# Designing a minibinder against a SipL SPOCS domain-containing protein

The target is a SipL SPOCS domain-containing protein from Halobacteroidaceae.

Target sequence: MGTKRTYTPLFSCENFKVLKVIGEEVVQVVTSSVDQVDLPAGVQGIQEIIAIDFELINVTDRIFTDKIVKQGTIRKRVQFCDTNGVNRCEFFDIPFTTTAEITGVDPELELEIQNELVLAETDFNLIDPQTIEEQLVFEIKITVSTWTQQRLRICNTNIISYNIITN

Starting binder sequence: NIFIIDGIDIDMVYNKKTGKATIDAKGKRKYKATADIKKKGKNKYHVFFGVEDERFFAKVDAPEKDILEIVVGLVAAVVIEKQ

Folding the sequences together gives this model.
């Protein structure tokens, strides 16, 4: 059940910088890793993997006509319980390069690029008590927008009513 | 109260877990809109939104309590530009 909210204007007129999106693409990257966790003396290994999470970091884009070459790092965060019952967390950084065909991009345009990790799936296996072998498939949603000369002016006097339901 | 003329009525359904909203806007006609609201830090949001076939992106500095109403305003402003 969402939260209903009756209209109450918070602002009269404000200017917002709004960019027009000229292209959107989702690209898939498939990779694998073999990662060894760092454990203190007296700890035999991993007892159980609790969770594996991913984050995009250090993403850069090189723009060509109708194409982007993307380089970055997927940061893997592994949460696990060791054989002594202690919960631990380790990070592993996996570099990647990929390309996206996006009609309308041009190195002479002033563009902004937003990158979102929209899917990350992993199939992993403990090949020994300290070593995780995994296959990773992730998808990056790429949004390319251009600076328009327009600033969007928002005035609450143009909104008769609104209703917001939050689930 | 009553009155008003070239105004817009907005109905938004926002999913707090996904950050996504669907929006029905009614002005001179009905418009379909969507938004995807990404928190990037304290009082910092990236808002991807679209009205009909047009898609937009905005960086918004605002408190959490205000972000949905700002998105309503962004959609309304685009609808007015289309009318």

All structures and outcomes here are computed predictions, untested by experiment.

## Trial 1: I10L/F48H

The I10L/F48H form of the binder is predicted to grip the target far less tightly than the starting design, which remains the current lead. Binder I10 pairs its strand backbone with target S161 and N163 and rests against Y162, while binder F48 covers target Q114 and T143. The mutant cannot be placed reliably, so neither substitution can be singled out.

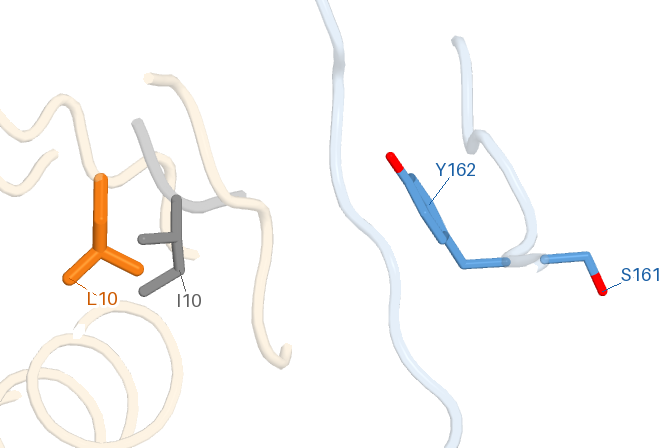
I10L, with the old side chain in gray, the new one in orange, and target S161 and Y162 in blue. Throughout, dashed lines are the polar contacts of just the one model drawn; only those that persist from model to model count as bonds in the text.

## Trial 2: D6A/G7D

D6A/G7D is a predicted improvement and becomes the current lead. In this binder loop, D6 has no stable partner and G7 only grazes the target. Now A6 lies against target I159 and S161, and D7 hydrogen-bonds to the I159 backbone. Binder I8 switches its backbone pairing from target N158 and I160 to I159 and S161, suggesting that the mutations together improve the strand alignment.

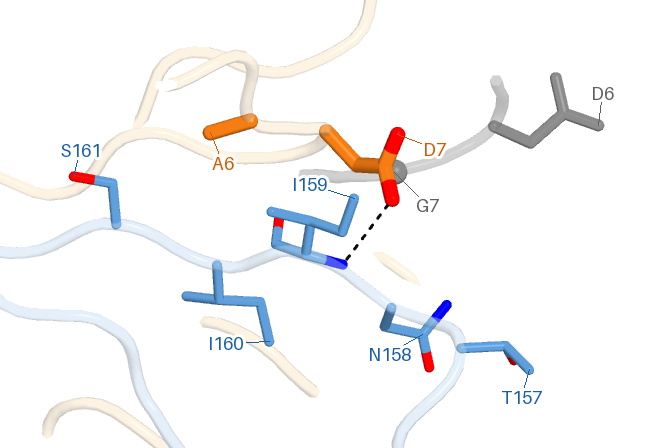
D6A/G7D beside target T157 through S161.

## Trial 3: D36H/E69R

D36H/E69R is expected to impair binding and is not kept. H36 removes a binder negative charge near target E116 but finds no lasting contact. On the binder helix, E69 touches target Y7 and hydrogen-bonds to Y162, whereas R69 merely leans on Y162. These losses may outweigh any relief of charge repulsion.

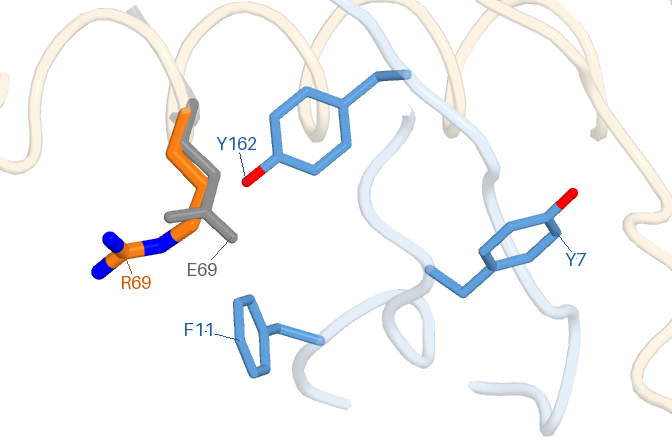
E69R with target Y7, F11 and Y162.

## Trial 4: K38Y/F49M

The K38Y/F49M binder is predicted to hold the target about as tightly as the current lead, which stays. Y38 trades a salt bridge to target E116 for packing against E116 and V118, and M49 largely gives up the contact of F49 with target V18. New salt bridges, from binder D36 to target K141 and binder K40 to target E116, may compensate.

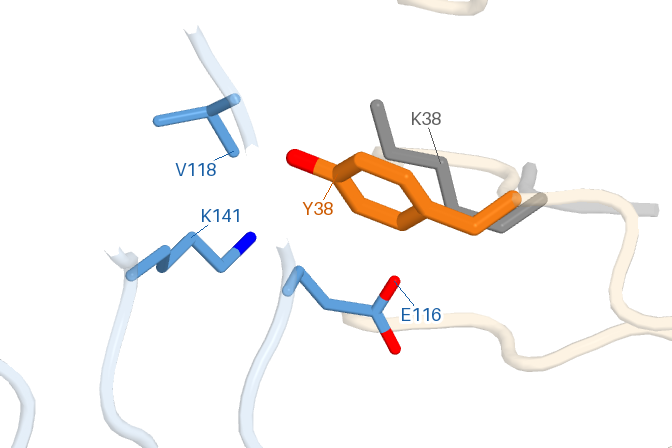
K38Y with target E116, V118 and K141.

## Trial 5: N15H/V72Y

N15H/V72Y is a large predicted regression from the current lead. Binder H15 gains a hydrogen bond to target N167, which N15 only brushes. On the helix, V72 contacts target Y162 and I164, but Y72 keeps only Y162, and binder A6 loses its packing. The bulky ring may disturb the fit along the target strand.

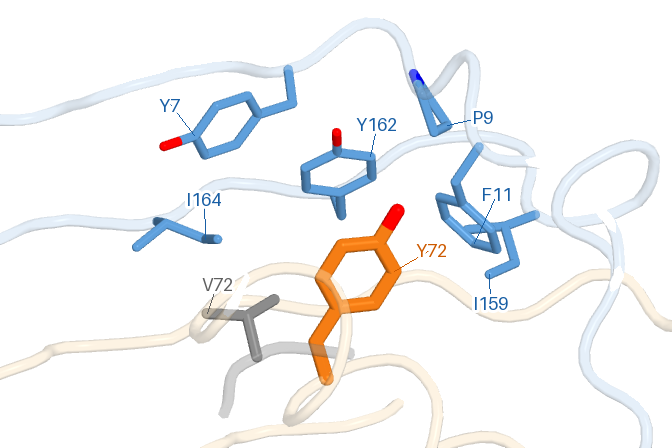
V72Y with target residues including Y7, Y162 and I164.

## Trial 6: M12R/K16R

M12R/K16R is expected to impair binding severely and is discarded. Binder M12 pairs its backbone with target N163 and I165 and lies against I164, while binder K16 continues the pairing to target N167. No dependable binding arrangement emerges for the mutant. Placing a charge beside hydrophobic I164 is a plausible cause, though K16R may contribute.

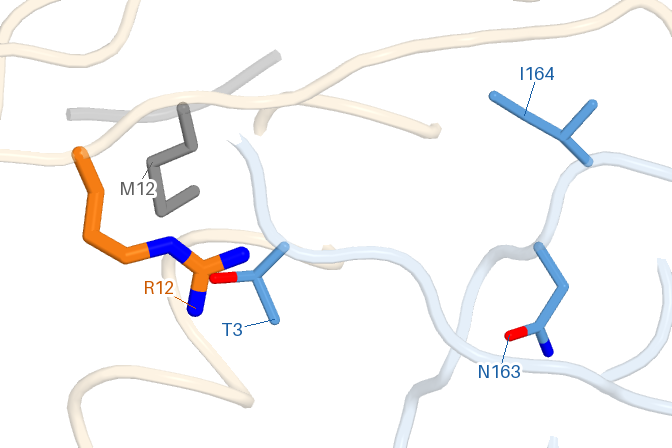
M12R with target T3, N163 and I164.

## Trial 7: L74I/A77T

The L74I/A77T binder is predicted to grip less tightly than the current lead. I74 keeps the leucine's contact with target F16 and adds L152. Binder A77 nestles among target F16, L152 and I154, but T77 retains only L152. Both new residues branch at the β-carbon, which helices tend to disfavor, and threonine may also fit this hydrophobic patch poorly.

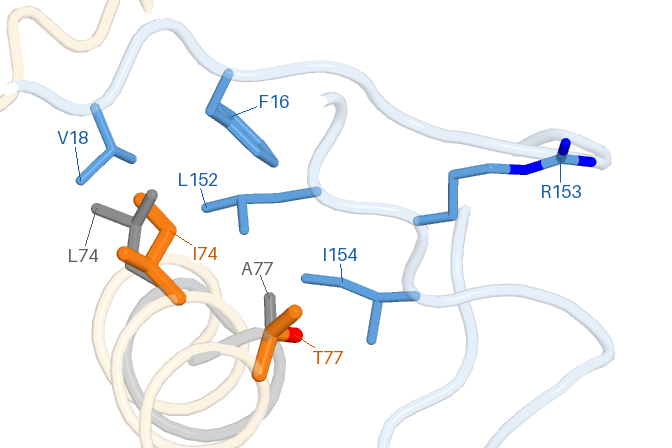
L74I/A77T with target F16, V18, L152 and I154.

## Trial 8: D7L/V72I

D7L/V72I is a predicted step back from the current lead. Binder L7 still touches target I159 but lacks the hydrogen bonds of D7, and neighboring binder A6 loses its packing. I72 meets target Y162 and I164 just as valine does. The loosened loop seems the likelier cause, although the extra bulk at position 72 may matter.

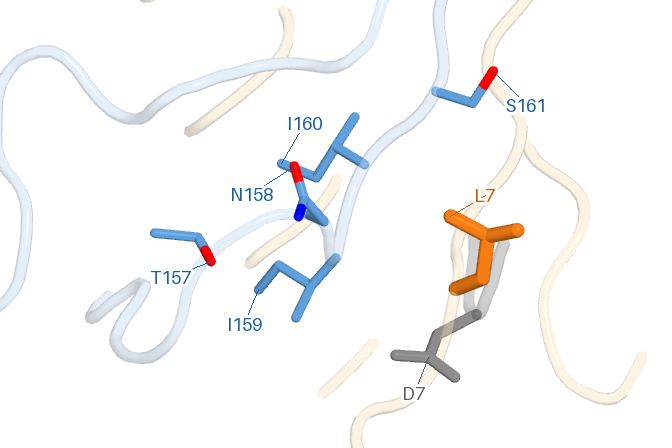
D7L beside target T157 through S161.

## Trial 9: I10V/I70L

I10V/I70L is expected to make little difference to binding and is not carried forward. Binder V10 preserves the backbone pairing with target S161 and N163 and the contact with Y162. Binder L70 meets target F16 more fully than I70 does. These conservative hydrophobic exchanges appear tolerated together.

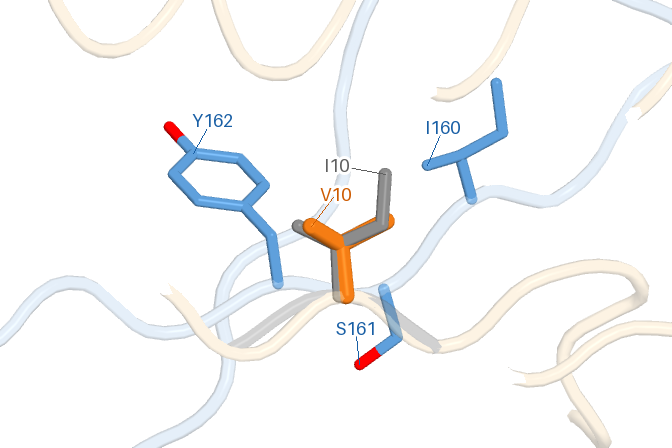
I10V with target I160, S161 and Y162.

## Trial 10: E54D/A77E

The E54D/A77E binder is predicted to grip far less tightly than the current lead. D54 preserves the salt bridge to target K20. E77, however, only skims target L152, I154 and N156, where alanine sits closely against F16, L152 and I154. A long, charged side chain probably suits this hydrophobic site badly.

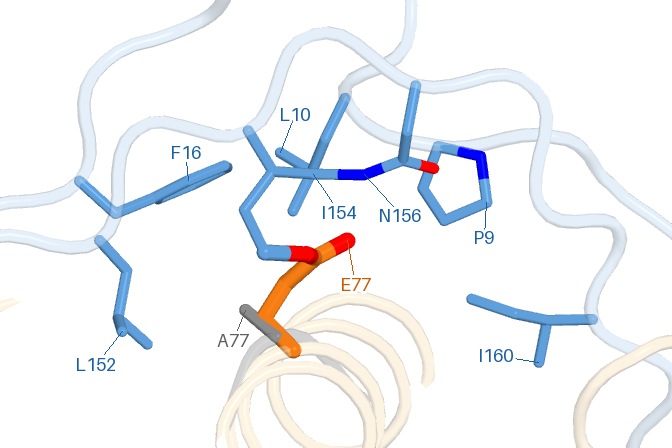
A77E with target residues including F16, L152, I154 and N156.

## Trial 11: F56Y/L74Y

F56Y/L74Y is a predicted improvement and joins D6A/G7D in the current lead. Binder F56 lies against target V18 and K20; Y56 keeps K20 and adds a hydrogen bond to Q150. Binder Y74 keeps the leucine's contact with target F16 and extends to V18, which binder A58 now also meets.

The tyrosines may be complementary, one reaching a polar partner while the other covers hydrophobic surface. The gain comes despite loss of the salt bridge between binder E54 and target K20.

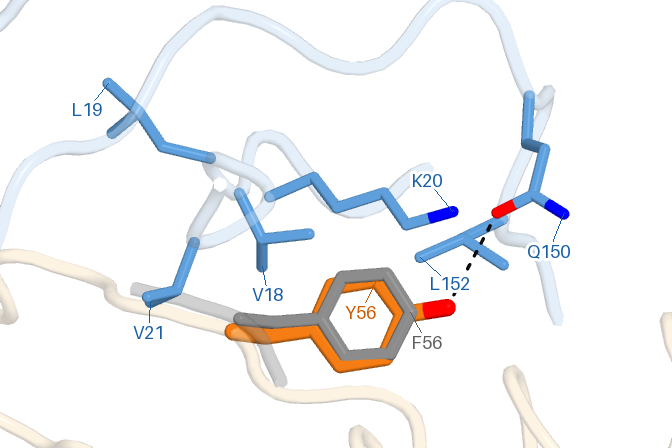
F56Y with target residues including V18, K20 and Q150.

## Trial 12: Y56M/V72Y

Y56M/V72Y is expected to weaken binding greatly and is dropped. Binder M56 touches target V18 and K20 but forfeits the hydrogen bond to Q150. Y72 exchanges target I164 for I160, and binder D7 loses its hydrogen bonds to target I159. The loop also suffers alongside V72Y in trial 5, strengthening the suspicion that tyrosine is too large here.

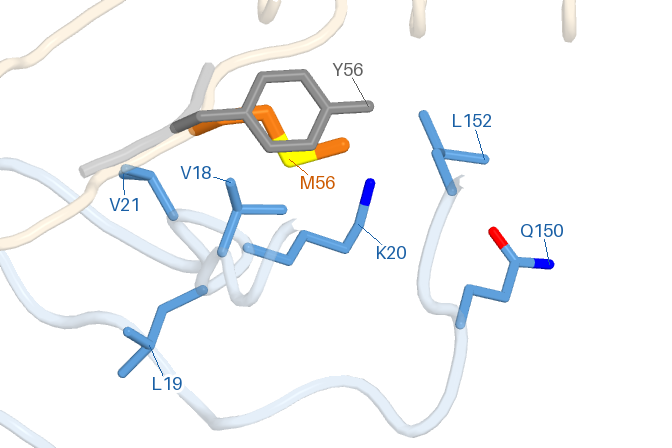
Y56M with target residues including V18, K20 and Q150.

## Trial 13: D9Y/A77V

The D9Y/A77V binder is predicted to hold far less tightly than the current lead. Y9 rests on target S161, giving up the salt bridge of D9 to target K4, and binder D11 loses its bridge to K4 too. Binder V77 keeps target F16 and L152 and swaps R153 for L10. Lost charge pairing and a branched helix residue could each contribute.

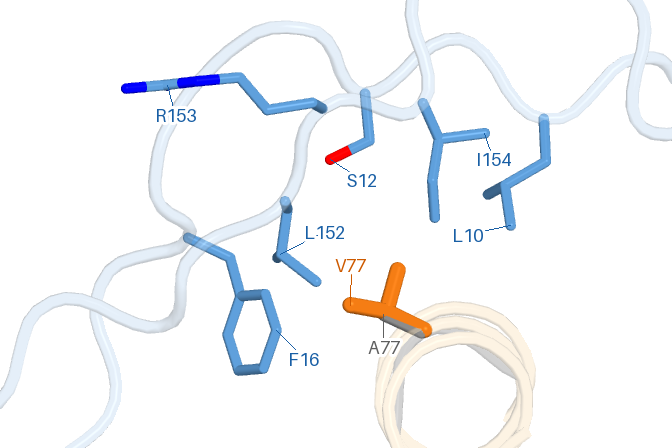
A77V with target residues including L10, F16 and L152.

## Trial 14: I10F/E54L

I10F/E54L is a large predicted regression from the current lead. Binder F10 keeps the backbone pairing and the contact with target Y162, and adds I160. Binder L54, like E54, hardly reaches target K20, while binder E81 loses target L152. These modest changes do not explain so large a drop, though the phenyl ring may crowd the strand.

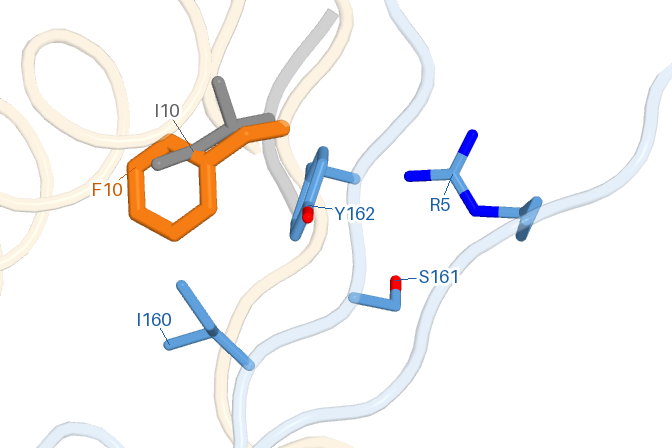
I10F with target R5, I160, S161 and Y162.

## Trial 15: D7L/Y56E

D7L/Y56E is expected to impair binding severely and is not kept. In the current lead, D7 hydrogen-bonds to target I159, and Y56 lies along target K20 while bonding to Q150. The mutant's position on the target is uncertain. The drop exceeds that with D7L in trial 8, hinting that glutamate replaces the ring poorly, even near a lysine.

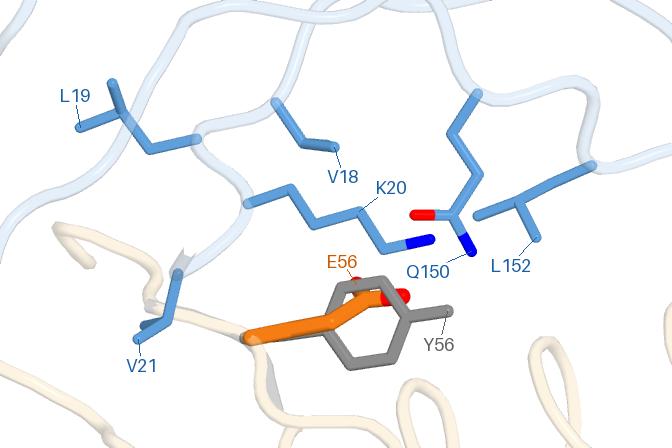
Y56E with target residues including V18, K20 and Q150.

## Trial 16: I10T/D11F

The I10T/D11F binder is predicted to grip far less tightly than the current lead. Binder position 10 loses its pairing with target S161 and N163 and its contact with Y162, and position 11 loses its salt bridge to target K4. The binder shifts, leaving neither new residue a stable partner. Reversing the strand's hydrophobic and polar pattern may unseat it.

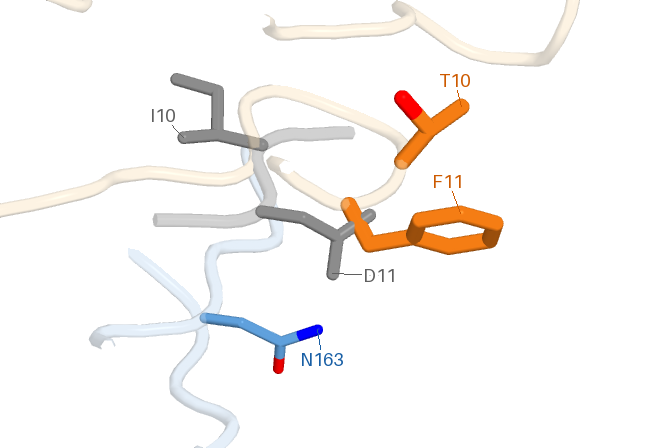
I10T/D11F near target N163, with the old binder superimposed on the new pose.

## Trial 17: D7S/E54N

D7S/E54N brings essentially no predicted change from the current lead, which stays. Binder S7 loses the hydrogen bonds of D7 to target I159, but binder A6 takes over the backbone pairing, which may explain the tolerance. Binder N54, like E54, is only marginally in touch with target K20.

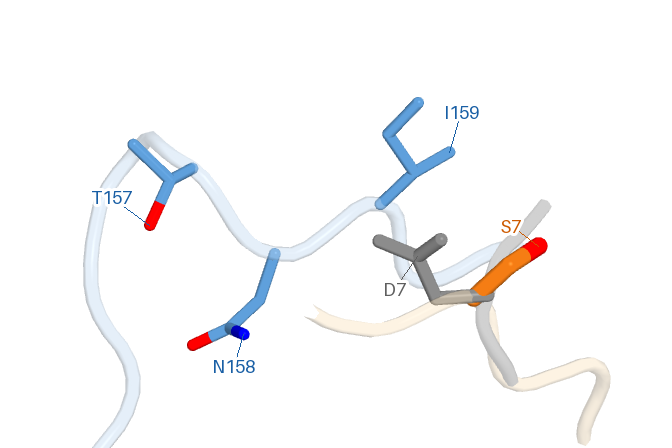
D7S with target T157, N158 and I159.

## Trial 18: G73Y/E81F

G73Y/E81F is expected to leave binding about the same and is not adopted. Where binder G73 scarcely meets the target, Y73 contacts target Y7, F16 and Y162. Binder F81 keeps target L152 and adds Q150. Binder E69 loses target Y7, which may offset some of the added packing, but the contacts do not fully explain the lack of gain.

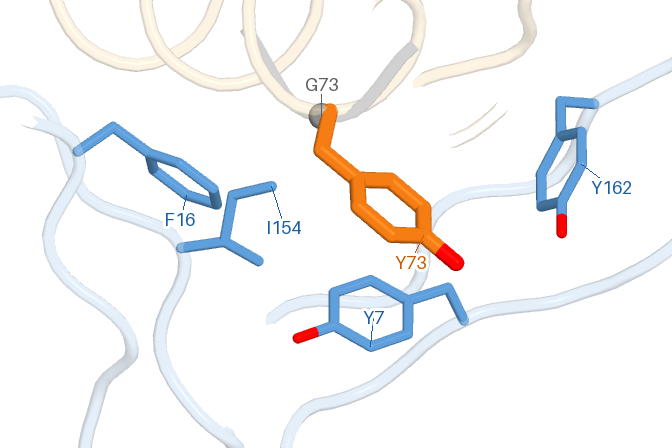
G73Y with target Y7, F16, I154 and Y162.

## The final design

The best design overall comes from trial 11 and carries D6A/G7D/F56Y/L74Y. It is predicted to bind far better than the starting design, and its interface is modelled with confidence.

Final binder sequence: NIFIIADIDIDMVYNKKTGKATIDAKGKRKYKATADIKKKGKNKYHVFFGVEDERYFAKVDAPEKDILEIVVGYVAAVVIEKQ

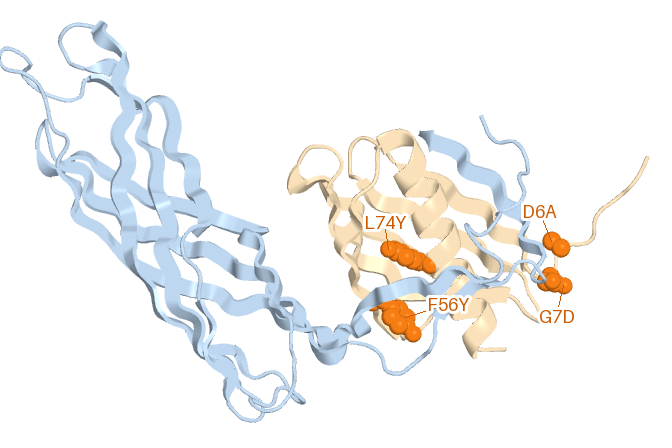
The final complex, with the target in pale blue, the binder in pale orange, and side chains that differ from the start as orange spheres.

## What this target wants from a binder

The predictions favor a binder that pairs backbones with two stretches of the target. Binder residues 7, 8, 10, 12, 14 and 16 run along target I159 to N167, while binder R55 and F57 pair with target V21 and L19. The binder helix covers hydrophobic target residues, including F16, L152, Y162 and I164. Because the mutations come in pairs, preferences at single positions are inferences.

In the binder's loop and first strand, the predictions favor alanine at 6 and a small polar residue at 7, either aspartate or serine. Position 10 appears to need a β-branched hydrophobic residue, isoleucine or valine, against target Y162. Methionine at 12 and aspartates at 9 and 11, facing target K4, seem worth keeping.

Elsewhere on the binder, they favor tyrosines together at 56 and 74, the former reaching target Q150 and the latter covering target F16 and V18. Helix positions 72 and 77 do best as compact valine and alanine, and E69 supplies a hydrogen bond to target Y162.

The predictions argue against leucine at binder position 7, positive charge at 12 or 69, loss of the ring at 56, and added bulk at 10, 72 or 77. Extra aromatic contacts at 38, 73 and 81 appear tolerated but bring no predicted gain in the combinations tried.